# A nanobody against a mycobacterial DUF2188 protein

The starting design was a 118-residue nanobody, modeled against a DUF2188 domain-containing protein from Mycobacteriaceae.

Target sequence: MTTKWDVVVIEPTDPGITKPSDEELQATTIDGADEADARQIYADRLRATENRPHTAVQLRCEGRIIEHWPPR

Starting nanobody: QVQLVESGGGLVQAGGSLRLSCAASGSVGRVINVGWYRQAPGKQRDFLAVIVRGGGADYADSVKGRFTISRDNAKNTAYLQMNSLKVEDTAVYYCAALILNGPPKVYWGQGTQVTVSS

This is the structural model for those sequences.
């Protein structure tokens, strides 16, 4: 039995856009091997938001959002 | 230990301005991003703005053009300049910061009340 953990990165398709619409965003899913790996991927993607004001990052378990940047 | 403290809230007449501050103190590492939020009684918490360490910002449509987020990295402080305030801007305003001190972690302030009277 394997619980699925992943990270979703949501960001503009064109990095030069200052205010993208939802239609100009893309989502990339990065599967974790387990919870610990997914949490490390999430931490790495959080660090990468340092210069990406339009990027959201989600940590998910079985498709449910566990953590979200920006926080809600 | 990291603490975020909001300040600058208060009572202001509609059309007026306020500047909120969010200062990080304690064993503060690298403050990556800072966001502002608000919550009025009986409503869900609303995202307002986020500023990343490099200075780029994003805004909710509801405040665009009236609110400006900024930061002073040397002071570990972020600001929200609020102009043309309306009664519907009345809420408790919160800051949240993504801080790298070991693993990245989100910290929240206690909130500051903003009341806009007509």

Residues are numbered sequentially along each chain, without an antibody numbering scheme. The complexes were all computer models, so every structure and binding outcome here is a prediction.

The nanobody's CDR3 lay against a target helix carrying Ala43, Leu46 and Arg47, and reached the target's Trp69 and Pro71. CDR1 and CDR2 gathered around Glu50 at the end of that helix, with CDR2 continuing along the loop bearing Pro53 and His54. Framework residues met the target's C-terminal tail and Lys19. Each substitution was made in the nanobody and judged against the current lead, initially this design.

## CDR3 and CDR2 along the helix

L98W was predicted to bind far worse. The nanobody's Leu98, in CDR3, had nestled against the target's Leu46 and Trp69, and with tryptophan there the model could not place the binder reliably. The large indole probably did not fit the space.

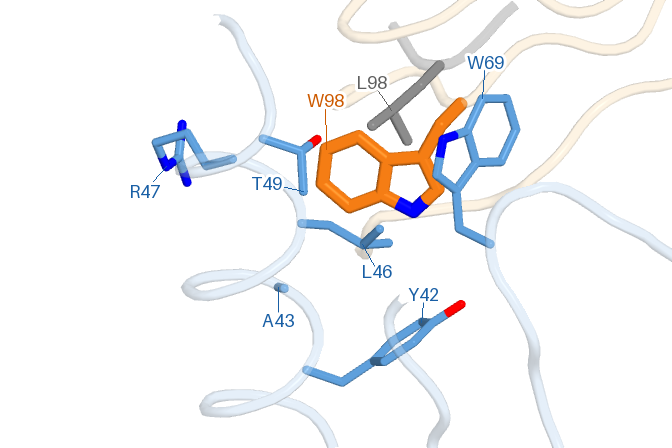
L98W near the target's Leu46, Thr49 and Trp69, with the old side chain in gray, the new one in orange and target residues in blue. The close-ups each come from a single predicted structure, whose polar contacts are dashed; the discussion ignores those that don't recur across predictions.

V52I, in CDR2, scored below the current lead. Isoleucine touched the target's Glu50, Asn51 and Pro53, as valine had. However, the nanobody's Arg53 and Gly54 lost their backbone hydrogen bonds to Glu50, although Arg53 gained a salt bridge to it. The extra carbon may have nudged the loop out of position.

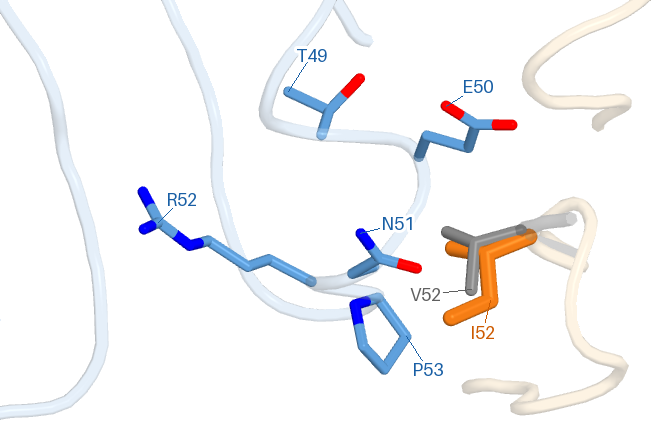
V52I beside the target's Glu50, Asn51 and Pro53.

P104Y was computed to be highly unfavorable. Pro104 of CDR3 had rested on the target's Ala43, Leu46 and Arg47, whereas the tyrosine mutant had no trustworthy binding arrangement. A long, rigid aromatic side chain was probably too much so close to the helix.

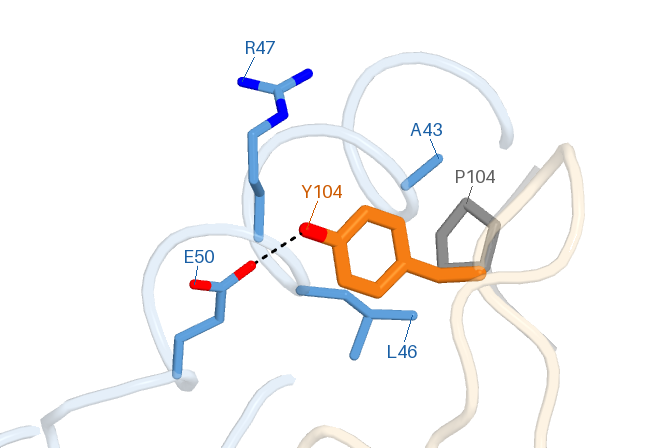
P104Y with the target's Ala43, Leu46, Arg47 and Glu50.

## The target's His54 loop

D58N was predicted to bind better. Asp58 of CDR2 had leaned on the target's His54 and hydrogen-bonded to it. Asparagine kept both interactions and also met Pro53, perhaps because a neutral amide sits more easily than a carboxylate beside a nonpolar ring. This mutant became the current lead.

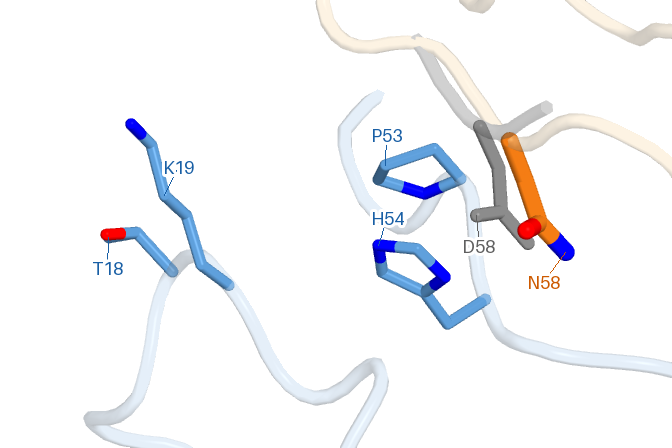
D58N near the target's Lys19, Pro53 and His54.

## The helix face around Arg47

P104M left predicted binding about the same. Methionine covered the target's Leu46 and Arg47 but gave up Ala43. Elsewhere, the nanobody's Arg30 came near the like-charged Arg47, and its Arg53 stopped lying against Glu50. A flexible, nonpolar chain seemed an adequate substitute for proline, but the lead was unchanged.

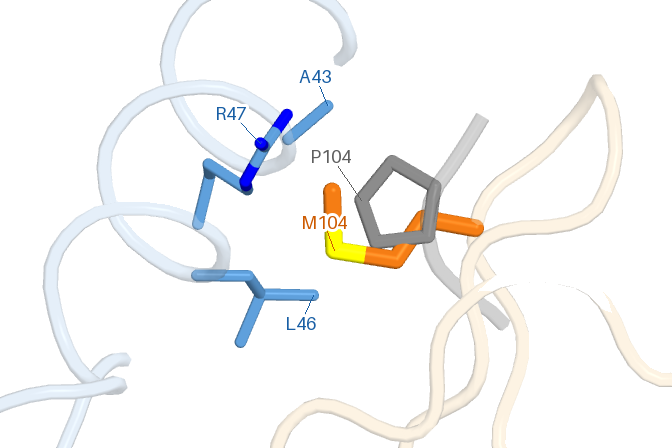
P104M against the target's Ala43, Leu46 and Arg47.

The predicted effect of G102W, also in CDR3, was negative. Glycine had only grazed the target's Arg47, and tryptophan merely brushed Gln40, while the nanobody's Pro104 lost touch with Leu46. The added bulk apparently found little to bind and may have distorted the loop.

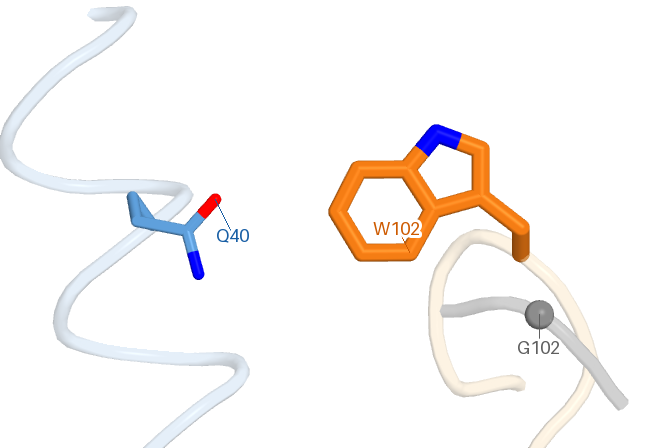
G102W with the target's Gln40.

P104V was predicted to destabilize the complex. Of proline's partners on the target, valine retained only Leu46, although the nanobody's Ile32 now reached Arg47. A side chain that branches right beside the backbone may have suited this spot poorly.

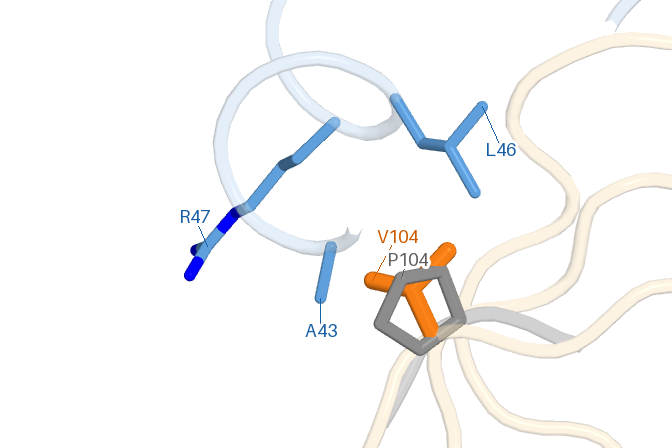
P104V beside the target's Ala43, Leu46 and Arg47.

L100I scored level with the current lead and was not kept. At this CDR3 position, isoleucine lay against the target's Arg47 just as leucine had, while the nanobody's Arg53 eased away from Glu50. Rearranging the same carbon atoms offered the arginine no new chemistry.

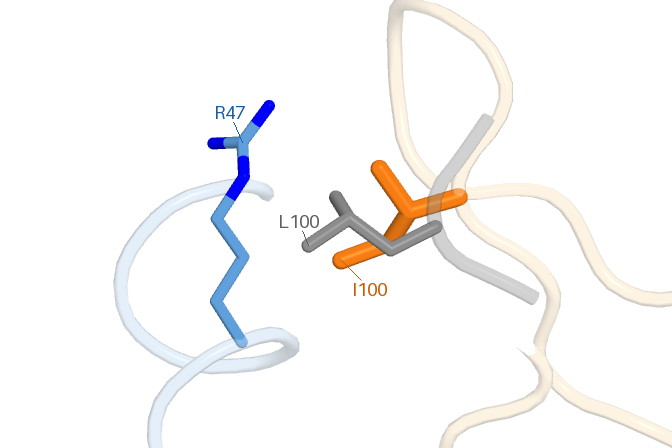
L100I next to the target's Arg47.

For P104S, the predicted effect was strongly negative. Proline had fitted closely against the target's Ala43, Leu46 and Arg47, but serine only skimmed the first two. Small and polar, it probably left this greasy patch poorly covered.

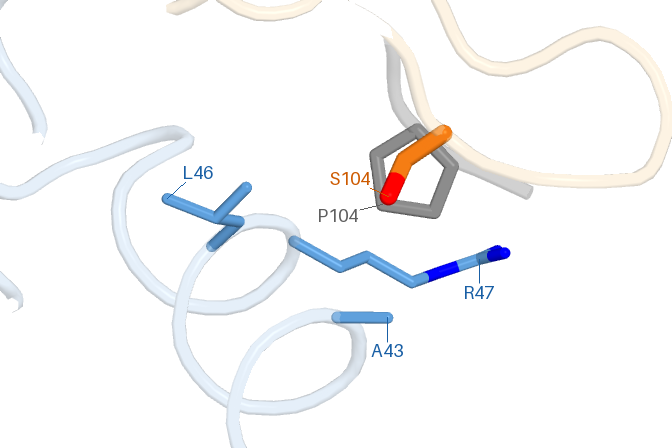
P104S facing the target's Ala43, Leu46 and Arg47.

P104L was computed to be roughly neutral. Leucine preserved proline's contacts with the target's Ala43, Leu46 and Arg47, and the nanobody's Arg30 again approached the positive Arg47. Together with methionine, this suggested that nonpolar coverage mattered more than the proline ring itself. The current lead kept its proline.

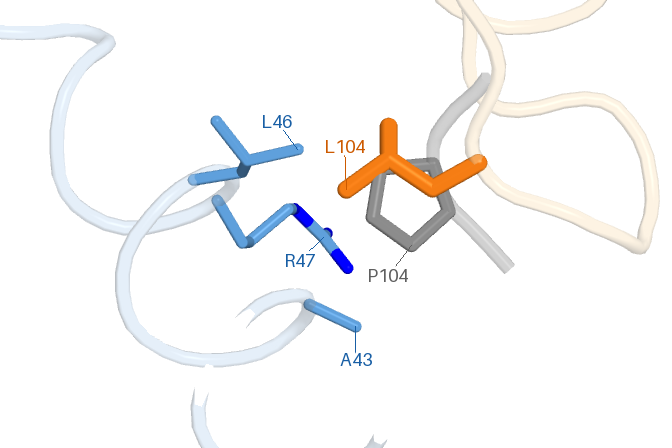
P104L alongside the target's Ala43, Leu46 and Arg47.

## The end of the helix, from Arg47 to Pro53

V52T made no appreciable difference to predicted binding. Threonine kept valine's contacts with the target's Glu50, Asn51 and Pro53, added Arg52, and hydrogen-bonded to the Glu50 backbone. The nanobody's Asn58 also gained a hydrogen bond to the Pro53 backbone. The cost of taking polar groups out of water may have offset these gains, and valine stayed.

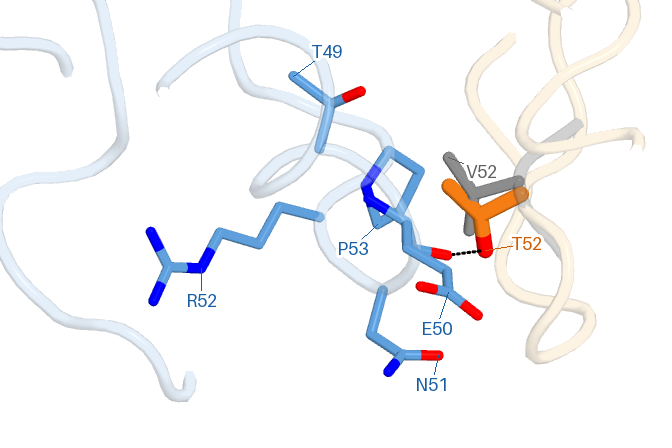
V52T beside the target's Glu50, Asn51, Arg52 and Pro53.

L100E was predicted to stabilize the complex. Glutamate still lay along the target's Arg47, as leucine had, but also formed a salt bridge with it, and the nanobody's Ile32 gained contact with the same arginine. Since isoleucine had changed little here, the complementary charge was the likely benefit. The current lead now carried both D58N and L100E.

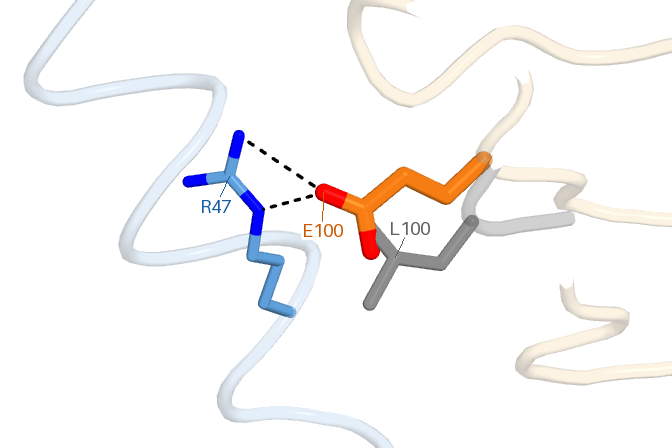
L100E next to the target's Arg47.

P104V, repeated in this new background, scored far below the current lead. Valine touched the target's Leu46 and Arg47 but lacked proline's contact with Ala43. Methionine had done likewise without penalty, so those contacts alone did not explain the result. Farther off, the nanobody's Tyr37 lost its hydrogen bond to the Pro71 backbone, Val50 left Trp69, and Val106 left Pro71, suggesting a wider shift in the fit.

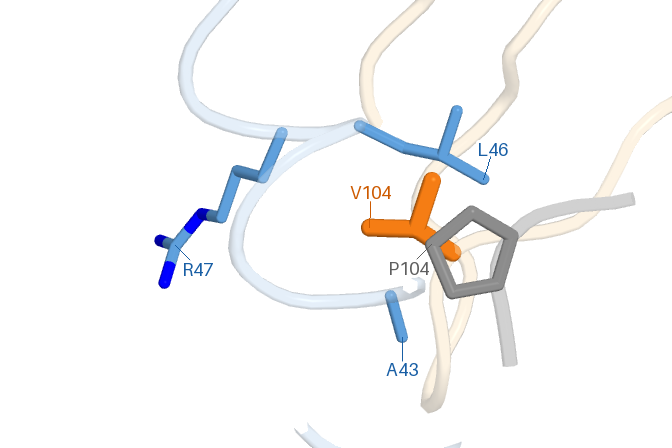
P104V in the Glu100 background, with the target's Ala43, Leu46 and Arg47.

## The Trp69 and Pro71 patch

V106H, in CDR3, was predicted to bind about as well as the current lead, which it did not replace. Histidine took over valine's contacts with the target's Trp69 and Pro71. The nanobody's Trp108 picked up Arg72, while its Ile32 let go of Arg47. An imidazole could evidently cover these rings acceptably.

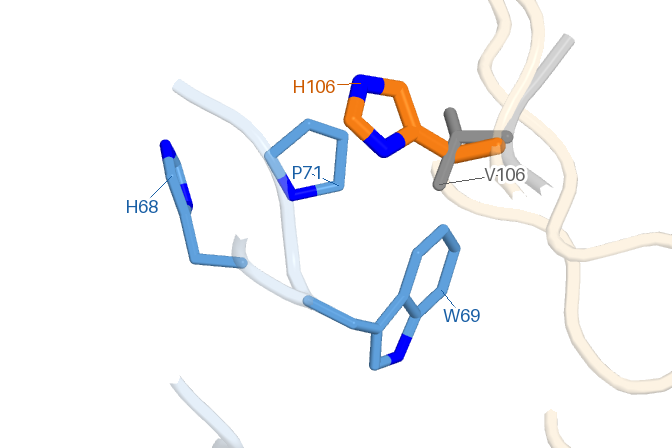
V106H near the target's His68, Trp69 and Pro71.

L98F was predicted to destabilize the complex severely. Leucine's fit against the target's Leu46 and Trp69 gave way to a model with no dependable placement of the nanobody. Phenylalanine and tryptophan are both hydrophobic, so their size or flat shape was the likely obstacle.

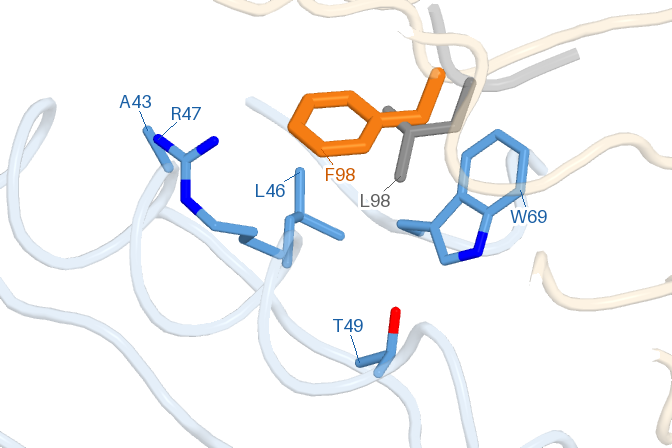
L98F among the target's Leu46, Thr49 and Trp69.

V106D scored well below the current lead, by a large margin. Valine had sat against the target's Trp69 and Pro71, while the position of the aspartate mutant remained uncertain. Because histidine was tolerated, the trouble was probably a full negative charge against those rings, more than polarity as such.

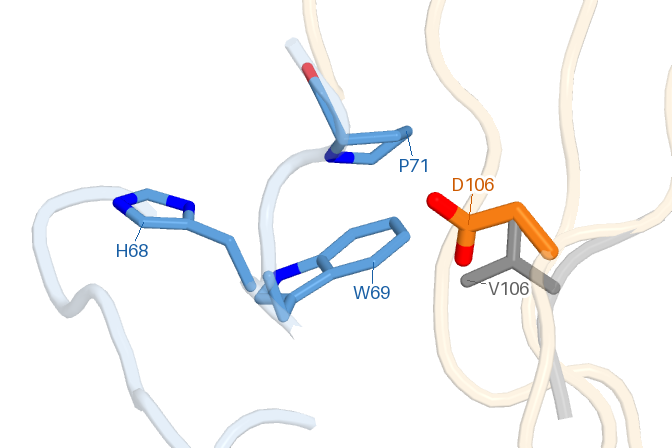
V106D laid onto the earlier design's pose, with the target's His68, Trp69 and Pro71.

## CDR2 beside Glu50

V52G was computed to be unfavorable. Without a side chain, the position lost the target's Asn51 and Pro53 and made only glancing contact with Glu50. The nanobody's Gly54 also lost its backbone hydrogen bond to Glu50, as it had with isoleucine. A residue of valine's or threonine's size appeared to hold this loop in place.

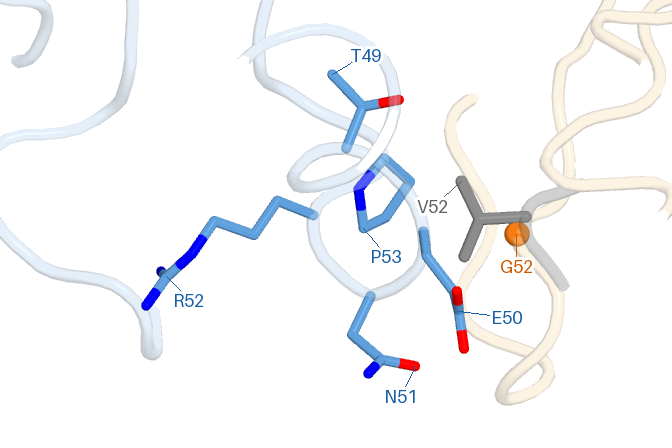
V52G near the target's Glu50, Asn51 and Pro53.

## What the target wants

The best design overall carried D58N and L100E. It was predicted to bind far better than the start, and its interface was modeled with confidence.

Final nanobody: QVQLVESGGGLVQAGGSLRLSCAASGSVGRVINVGWYRQAPGKQRDFLAVIVRGGGANYADSVKGRFTISRDNAKNTAYLQMNSLKVEDTAVYYCAALIENGPPKVYWGQGTQVTVSS

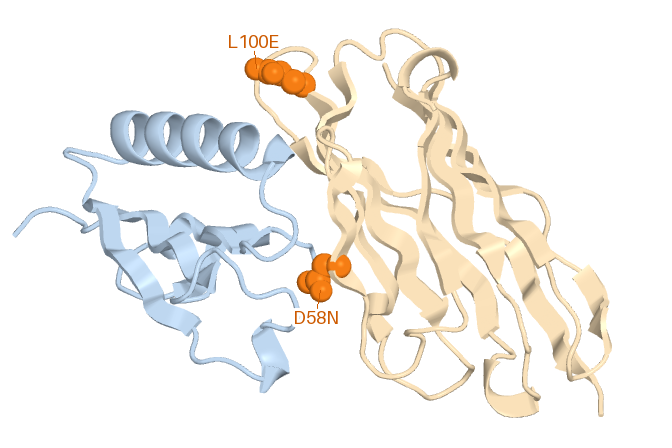
The whole final complex, with the target in pale blue, the nanobody in pale orange and the side chains that differ from the start as orange spheres.

Across the target's Ala43, Leu46, Trp69 and Pro71, the predictions favor close-fitting, uncharged side chains. That means leucine at nanobody position 98, proline, leucine or methionine at 104, and valine or histidine at 106. At the polar sites, they favor glutamate at 100 to pair with the target's Arg47, and asparagine at 58 to meet Pro53 and His54.

Around the target's Glu50, they favor valine or threonine at nanobody position 52, with the neighboring backbone hydrogen bonds intact. The nanobody's Arg30 formed a salt bridge to Glu50, its Asn33 hydrogen-bonded to Thr49, and its Tyr37 and Arg45 held the backbone of the target's tail, though none of these was varied.

The predictions argue against large aromatics at nanobody positions 98, 102 and 104, valine or serine at 104, aspartate at 106, and isoleucine or glycine at 52.